A Helical Minibinder Against a Bacterial Archease Domain

Target: archease domain-containing protein, from Bacteria (possibly one domain of it)

Target sequence: MPGSYKFIDHTADIACEISGDTIDELFTAASEAWRSSVVDETNYCEIETKTIELESFSKEQLLVDFLNELNFLLFTRKWLFNLIVDISITKKNGEWEIKAEIEGMPLSSEIKLKQEIKAITFHQMEIEKKGNKYSTLLVFDI

Starting binder, the first template: MEELLRQFDELLEEAKKVAKDPDSYRYIKDLIESILRDVEEWIEEGTEPEEFIIKYMRQQLRFLRSLIERLKD

Structure prediction before any mutation:
């Protein structure tokens, strides 16, 4: 089952509830929430693929780092993430690893950003499992 | 804790030297400021153990070093 996200009312930042049947689906849904907060639906041209590999002490920190990587590509490389082509999240030797193949395109002057996310932060976030679903609350600092 | 804070300052100065444009420097600066804001909140509120805060800061420094190295490309 694909993951899902839902924006919720928050005062100064953007908050989004994320869920999925697997950790992979949760990360995918979180990337979709990030993209939705940054840009309206647009036609992607000159699609490129990139590989992201990261390691972290926890799945929560790994999620934060992964989303900040998408943000890094946007602001420092002018490259706009579209979707995850393939994703693998594993725990090995006490660390959490992600290997993701993603696609996107160079940002053009014709694309208007809805807002600029300064950072994705760890606001006491926990990825919880209730029954067969993982869920968390993400906060985007704008 | 003081040593780790010094390392964030050093990374910010390095980002200033190596960033090829103001947007790249600003992104690193904003990210560092956001990280340190969370740390300050956890310390003030007592909501996280010091061992976790130190572990978090070390991981963030590792991540930031990787990003800053990539700014040189």
């Amino acid at each position: 089952m694909p993951g899902s996200y839902k924006f919720i009312d928050h005062t100064a930042d953007i908050a989004c509830e994320i869920s999925g049947d697997t950790i992979d689906e949760l990360f995918t849904a979180a990337s979709e929430a990030w993209r939705s907060s940054v840009v309206d639906e647009t036609n992607y041209c000159e699609i490129e693929t990139k590989t992201i590999e990261l390691e972290s002490f926890s799945k929560e920190q790994l999620l934060v780092d992964f989303l900040n990587e998408l943000n890094f590509l946007l602001f420092t490389r002018k490259w706009l993430f579209n979707l995850i082509v393939d994703i693998s999240i594993t725990k090995k030797n006490g660390e959490w690893e992600i290997k993701a193949e993603i696609e996107g395109m160079p940002l053009s002057s014709e694309i208007k950003l809805k807002q600029e996310i300064k950072a994705i932060t760890f606001h006491q976030m926990e990825i919880e499992k209730k029954g067969n679903k993982y869920s968390t609350l993400l906060v985007f600092d704008i | 804790m003081e040593e780790l804070l010094r390392q964030f300052d050093e990374l910010l100065e390095e980002a200033k030297k190596v960033a090829k444009d103001p947007d790249s420097y600003r992104y690193i600066k904003d990210l560092i400021e956001s990280i340190l804001r969370d740390v300050e909140e956890w310390i003030e509120e007592g909501t996280e153990p010091e061992e976790f805060i130190i572990k978090y800061m070390r991981q963030q420094l590792r991540f930031l070093r990787s990003l800053i190295e990539r700014l040189k490309d």

Nothing here has been tested for binding in the laboratory: the structures and the outcomes alike are computed predictions.

1. What happens when the template takes Y27D, in helix 2 of the binder, together with R70H, in helix 3? Prediction: this design is expected to be a much weaker binder, so the template stays as it is. In the template, Y27 lies against the target's N71, F72, F75 and T76 and hydrogen-bonds to the backbone of N68. R70 pairs with the target's E69 and covers F72, though it also sits near R77, another positive charge. The model cannot place the changed binder reliably, so no new contacts can be read. A likely reason is that aspartate, small and charged, cannot replace tyrosine's broad ring, but R70H may share the blame.

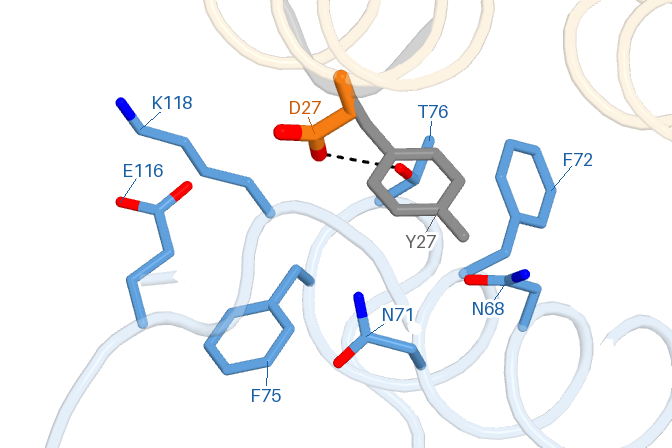
Close-up of Y27D, with the old side chain in gray, the new one in orange and the target's residues, among them N68, N71, F72, F75 and T76, in blue. Here and below, any dashes link polar atoms that lie close in one sampled model; the discussion ignores those that don't recur across predictions.

2. Two leucines near the end of binder helix 3 change at once, L67I and L71Q. Does the design gain or lose? Prediction: neither, as the pair is predicted to be harmless, and the template is kept. I67 still rests on the target's F72, as L67 did. Q71 keeps only a light touch on F72 and T76, where L71 had fuller contact, and it also grazes R77. Elsewhere, D23 loses its salt bridge with the target's K78. Isoleucine is as greasy as leucine, which probably helps it keep its place on F72.

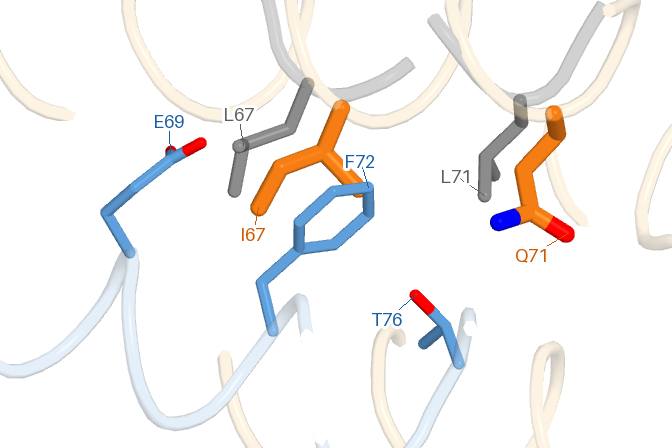
Close-up of L71Q and L67I, with the target's E69, F72 and T76.

3. How does the template respond to K55Q and L71E, both in binder helix 3? Prediction: the design is predicted to bind worse, and the template does not change. Q55 still covers the target's F57, just as K55 did. E71 gives up L71's contact with F72 and T76 and forms a salt bridge with the target's R77 instead. The contacts do not explain the loss: opposite charges should attract, and L71Q gave up most of the same greasy contact at no predicted cost.

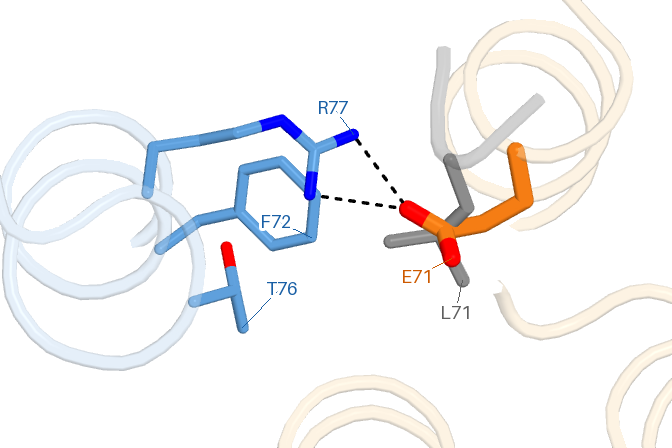
Close-up of L71E, with the target's F72, T76 and R77.

4. What if Q59N and R70Q, again both in binder helix 3, are made together? Prediction: this design is predicted to bind far more tightly, and it becomes the new template. N59 keeps its contact with the target's S56 and F57 and gains a hydrogen bond to D65, while giving up Q59's contact with Q61 and its bond to the backbone of E55. Q70 still covers F72 and swaps the salt bridge with E69 for a hydrogen bond. One probable benefit is that neutral glutamine no longer sets a positive charge beside the target's R77. How much each replacement contributes is unknown.

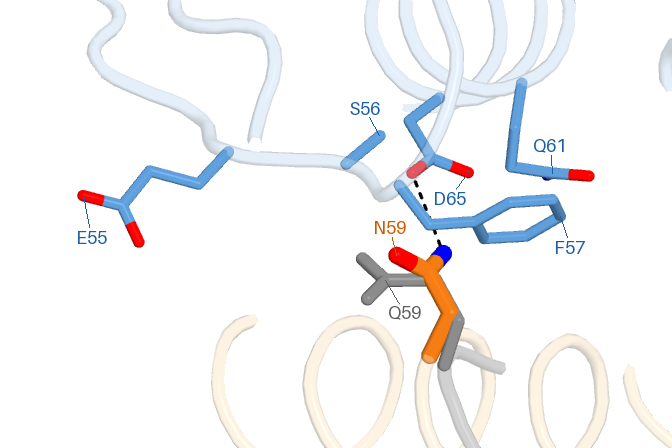
Close-up of Q59N, with the target's E55, S56, F57, Q61 and D65.

5. The new template now receives Y27F in binder helix 2 and S66K in helix 3. Better or worse? Prediction: it is expected to be a stronger binder, and both replacements are carried forward. F27 loses tyrosine's hydrogen bonds to the target's N71 and to the backbone of F72, along with the contact with F75, but stays on N71, F72 and T76. S66 had no steady contact; K66 hydrogen-bonds to the backbone of E53 and lies against L54. Lysine's greater length probably lets it reach what serine could not, though the gain cannot be divided between the two replacements.

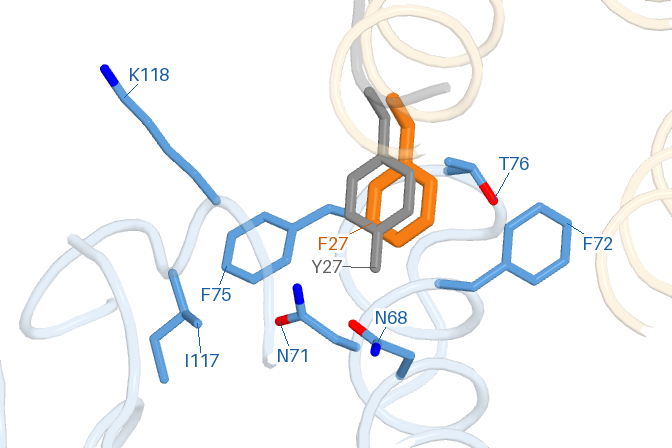
Close-up of Y27F, with the target's N68, N71, F72, F75, T76, I117 and K118.

6. Can the template accept D38T in binder helix 2 and Y56F in helix 3? Prediction: yes, the pair is predicted to be harmless, and the template remains in place. D38 only brushes the target's T121 and F122, and T38 has no steady contact at all. F56 holds on to F57 and Q61 but lets go of F122. Phenylalanine keeps the aromatic ring, and Y56 had no hydrogen bond to the target to lose, which may be why the swap costs so little.

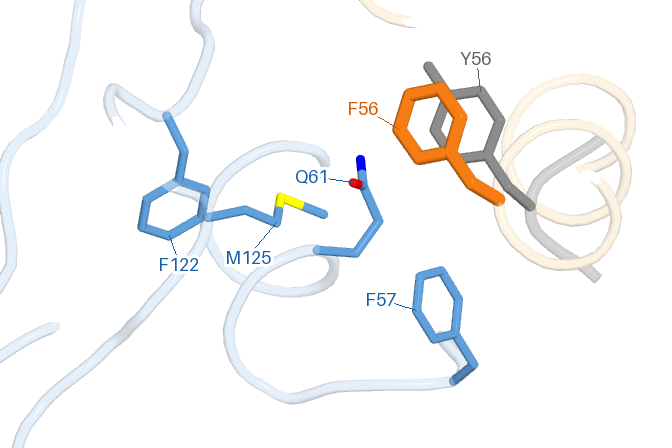
Close-up of Y56F, with the target's F57, Q61, F122 and M125.

7. Y56F returns, this time with D73Q in the loop that ends the binder. What changes? Prediction: binding is expected to stay about the same, so the template is retained. F56 now keeps all three of tyrosine's neighbors, the target's F57, Q61 and F122. D73 had a salt bridge with R77, whereas Q73 barely reaches that residue. R62 also loses its salt bridge with E55, while R37 gains one with D141. The D73 salt bridge may be worth little, perhaps because it sits at the very end of the chain.

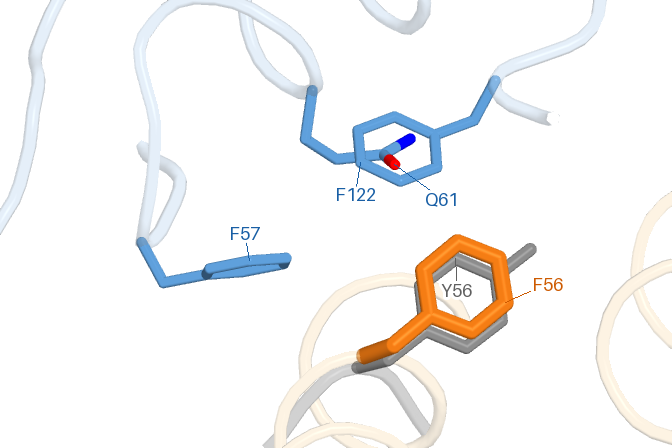
Close-up of Y56F, with the target's F57, Q61 and F122.

8. What do F27M, in binder helix 2, and F63N, in helix 3, do as a pair? Prediction: they are predicted to be very harmful, and the template stays. M27 touches the target's F75 and T76 but no longer N71 or F72. F63 had rested on L54, D65, N68 and E69; N63 has only a hydrogen bond to D65. Around them, R62 loses its contacts with E55. Small, polar asparagine probably cannot fill the place of a large aromatic ring, although F27M changes the interface too.

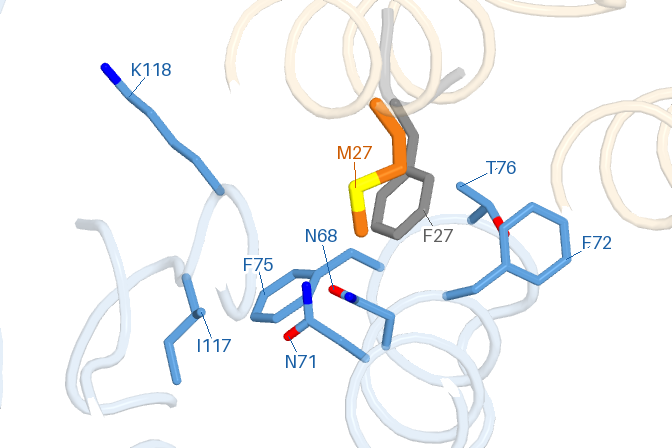
Close-up of F27M, with the target's N68, N71, F72, F75, T76, I117 and K118.

9. Consider P22E, at the start of binder helix 2, and P49S, in the loop before helix 3. Do they matter? Prediction: hardly, since the design is predicted to bind about as well as the template, which is not replaced. Neither proline has a steady contact with the target, and neither do E22 and S49. D30 comes to rest on the target's K118 and S34 hydrogen-bonds to D141, with no clear benefit. The simplest reading is that side chains facing away from the target have little say in binding.

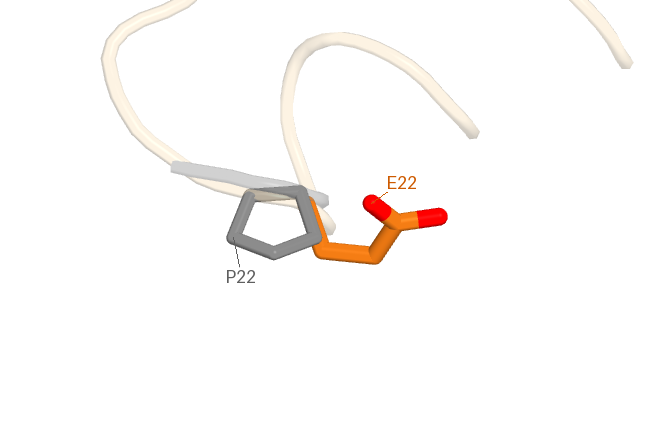
Close-up of P22E; no target residue is close enough to be drawn.

10. Suppose K55I and Y56F, neighbors in binder helix 3, go in together. What follows? Prediction: the pair is predicted to be harmless, and the template carries on unchanged. I55 covers the target's F57 as K55 did, and F56 stays on F57 and Q61 while losing F122. Two nearby contacts disappear: N59's hydrogen bond to D65 and F63's contact with E69. Since K55 forms no salt bridge with the target, a greasy side chain can plausibly do its job on F57.

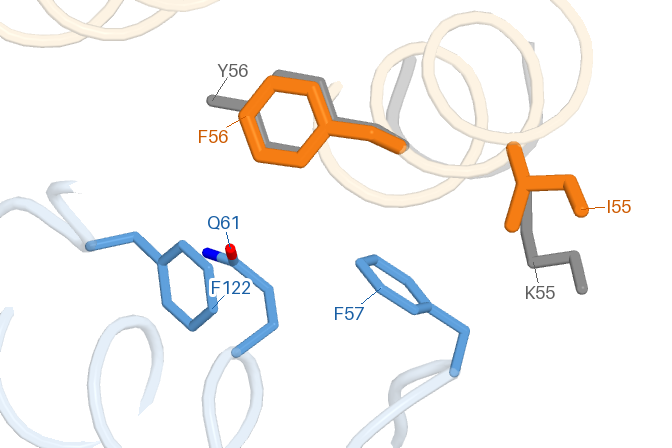
Close-up of Y56F and K55I, with the target's F57, Q61 and F122.

11. Is the template improved by D21E, in the loop before binder helix 2, and F27M, within that helix? Prediction: no, this design is expected to be a weaker binder, and the template holds. D21 barely meets the target's T76, and E21 barely meets K78. M27 covers F75 and T76, having left N71 and F72, though I28 now reaches F72. Methionine is greasy but has no aromatic ring, which may make it a poorer partner here. D21E cannot be fully cleared.

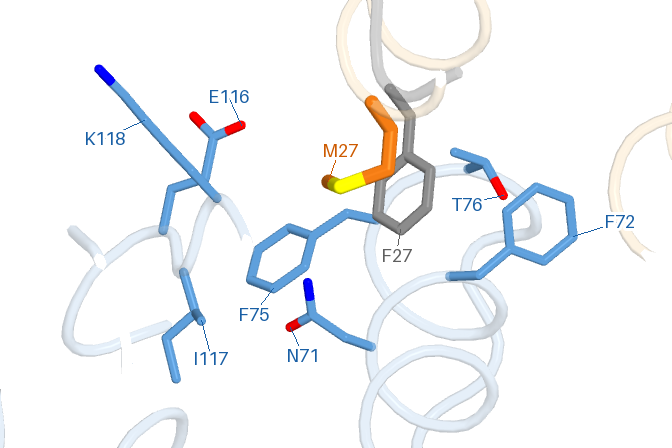
Close-up of F27M, with the target's N71, F72, F75, T76, E116, I117 and K118.

12. What becomes of the design when R62E and L67F are made in binder helix 3? Prediction: it is predicted to bind much more weakly, and the template is left alone. R62 forms salt bridges with the target's E55 and E95 and hydrogen-bonds to the backbone of E55; E62 has no steady contact. F67 still covers E69 and F72, as L67 did. Nearby, Y56 loses F57 and N59 loses S56. The likeliest reason is charge: a glutamate facing two target glutamates should be repelled where arginine is attracted.

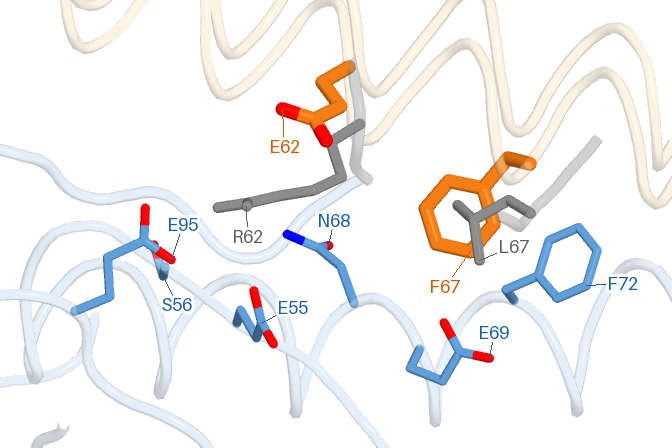
Close-up of L67F and R62E, with the target's E55, S56, N68, E69, F72 and E95.

13. How does the template take S24T in binder helix 2 along with L67T in helix 3? Prediction: badly, for the pair is predicted to be very harmful, and the template survives. T24 sits on the target's T76 just as S24 did. T67 stays on F72 but loses E69, and D23 loses its salt bridge with K78. Threonine is smaller and more polar than leucine, so it probably covers F72 less well. Even so, these modest changes in contact do not fully account for so large a drop.

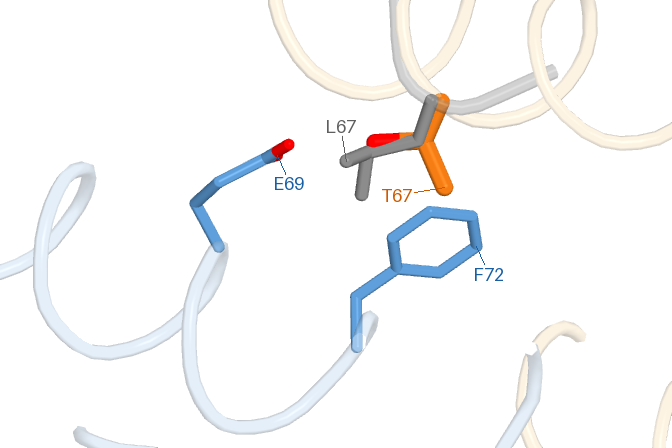
Close-up of L67T, with the target's E69 and F72.

14. Would K66Q, in binder helix 3, and D73A, in the end loop, alter binding? Prediction: not noticeably, as they are predicted to be harmless together, and the template goes on as before. Q66 keeps the hydrogen bond to the backbone of the target's E53 but loses K66's contact with L54. A73 only grazes R77, so the salt bridge from D73 is gone, and L67 no longer touches E69. Glutamine is also long and polar, which may be enough to hold on to E53 without lysine's charge.

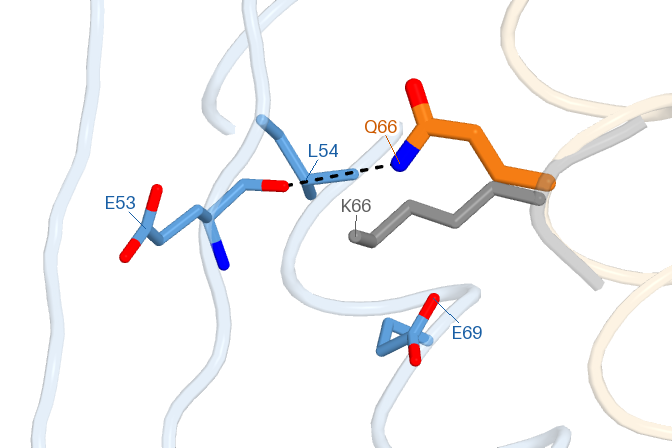
Close-up of K66Q, with the target's E53, L54 and E69.

15. F63V and L71F trade bulk between two positions in binder helix 3. What is the result? Prediction: the design is expected to be a far weaker binder, and the template is not displaced. V63 barely brushes the target's D65, whereas F63 also covered L54, N68 and E69. F71 keeps F72 and adds T76. Losses spread to Y56, N59 and R62, which give up F57, S56 and the salt bridge with E55. Valine is probably too small to span the area that F63 covers, and F71's extra contact does not make up for it.

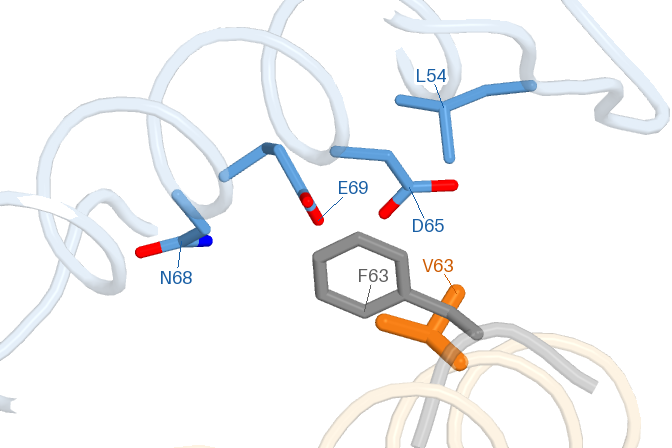
Close-up of F63V, with the target's L54, D65, N68 and E69.

16. What if position 63 stays greasy but loses its ring, as F63L, alongside D21N in the loop before binder helix 2? Prediction: the design is predicted to bind far worse, and the template remains. L63 touches only the target's D65, missing L54, N68 and E69, and L67 also loses E69. N21 has no steady contact, but D21 had only a faint one. It seems that greasiness alone is not enough at position 63, and that the size of the aromatic ring matters as well.

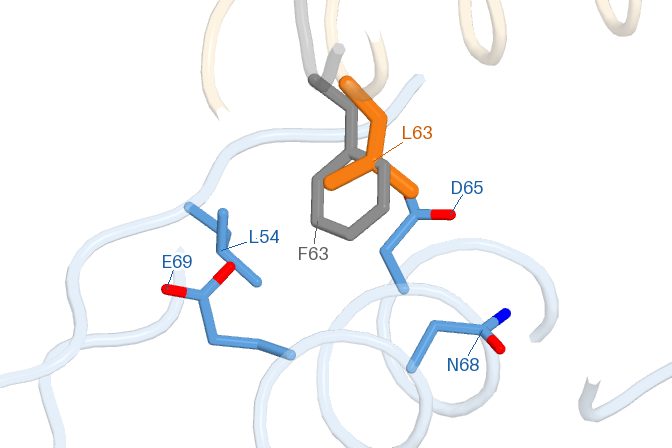
Close-up of F63L, with the target's L54, D65, N68 and E69.

17. Q60E and F63Q both alter binder helix 3. Does the interface hold? Prediction: not as well, since the design is predicted to bind more weakly, and the template is kept. Q60 hydrogen-bonds to the target's Q61 and D65; E60 keeps only Q61 and sits close to the negative charge of D65. Q63 touches D65 alone. R62 loses its salt bridge with E55, and L67 loses E69. Repulsion between E60 and D65 is one plausible cause, but the lost ring at position 63 is another, and this design cannot separate them.

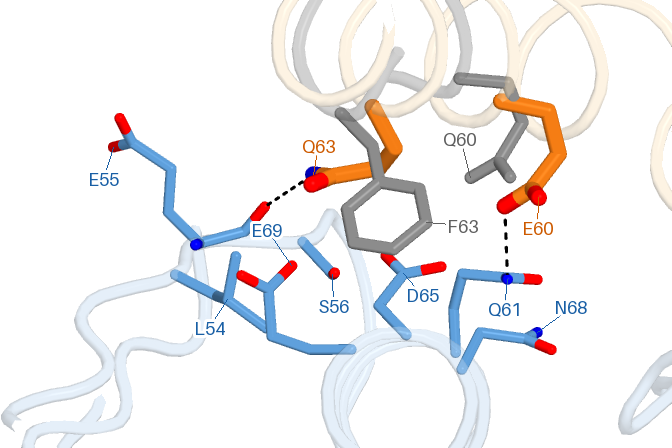
Close-up of F63Q and Q60E, with the target's L54, E55, S56, Q61, D65, N68 and E69.

18. F63Y keeps the ring and adds a hydroxyl, while E48H changes the loop before binder helix 3. Does this pair help? Prediction: no, it is predicted to be harmful, and the template stands. Y63 remains on the target's L54, D65 and N68 and gains hydrogen bonds to E69 and to the backbones of D65 and E69. H48 has no steady contact, where E48 barely touched Q124. N59 loses its bond to S56, and R62 and L67 each lose some contact. With so much gained at position 63, the contacts give no clear reason for the decline.

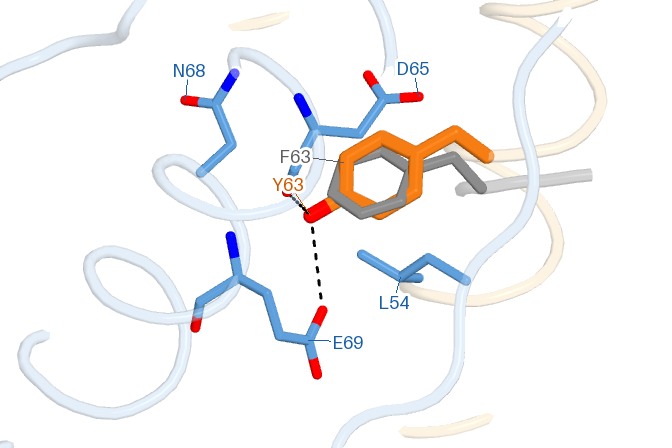
Close-up of F63Y, with the target's L54, D65, N68 and E69.

19. What does the template make of N59F and L71K, both in binder helix 3? Prediction: the pair is predicted to be very harmful, and the template is unchanged. F59 keeps the target's S56 and F57 and adds E95, but loses N59's hydrogen bonds to S56 and D65. K71 stays on F72 and hydrogen-bonds to the backbone of T76, yet sits near R77. R62 also loses its bond to the backbone of E55. Like charges at K71 and R77 probably contribute, though N59F may be equally to blame.

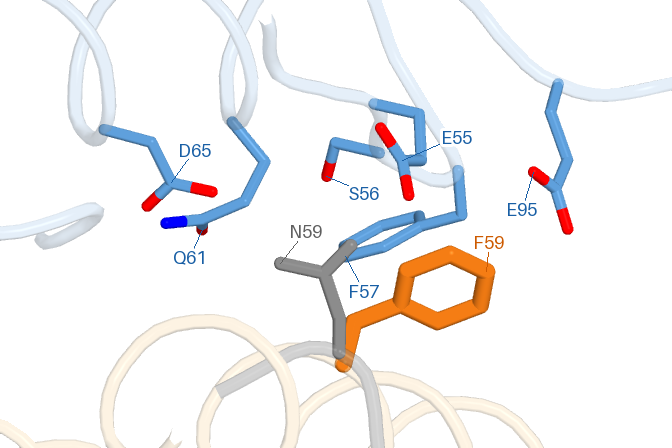
Close-up of N59F, with the target's E55, S56, F57, Q61, D65 and E95.

The best design overall is the template set in design 5. It carries Q59N, R70Q, Y27F and S66K, and is predicted to bind far more tightly than the starting binder.

Final binder sequence: MEELLRQFDELLEEAKKVAKDPDSYRFIKDLIESILRDVEEWIEEGTEPEEFIIKYMRNQLRFLRKLIEQLKD

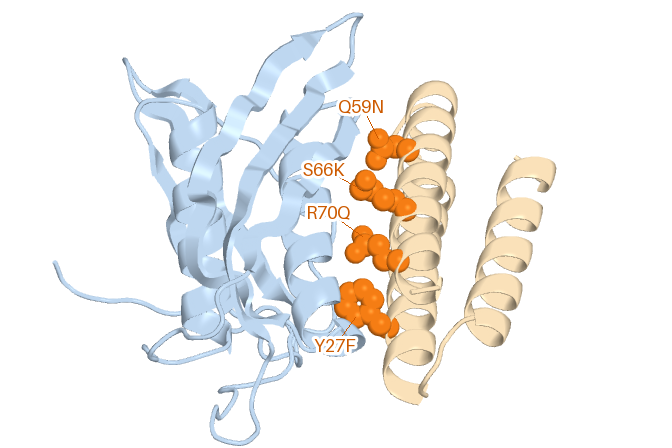
The whole final complex, with the target in pale blue, the binder in pale orange and the side chains that differ from the start as orange spheres.

What this target wants from a binder

The predictions favor a binder whose helices 2 and 3 cover the target's F72 and its surroundings. Position 63 looks the most demanding: N, V, L, Q and Y all came in weaker designs, so phenylalanine is the safest choice, though each had a partner replacement. Position 27 also favors a flat aromatic ring. Phenylalanine is in the best design, while aspartate and methionine appeared only in weaker ones.

Charge should answer charge. Arginine at 62 suits the target's E55 and E95, and glutamate there is best avoided. Near the target's R77, neutral glutamine at 70 belongs to the best design, and added positive charge is a risk. A negative charge is no sure cure, since L71E came in a weaker design and the D73 salt bridge seems dispensable.

At 59, asparagine is favored over bulky phenylalanine, with some doubt because both were tested in pairs. Position 67 favors a greasy side chain: isoleucine was harmless in the first template, threonine came with a large loss, and phenylalanine was tested only beside R62E. Position 66 favors a long side chain that reaches the backbone of E53, whether lysine or glutamine.

Other places are more forgiving. Position 56 accepts tyrosine or phenylalanine, 55 accepts lysine or isoleucine, and 22 and 49 appear free to vary. The broad lesson is to protect the aromatic contacts and the matched charges first, and to judge a new hydrogen bond by what is lost around it.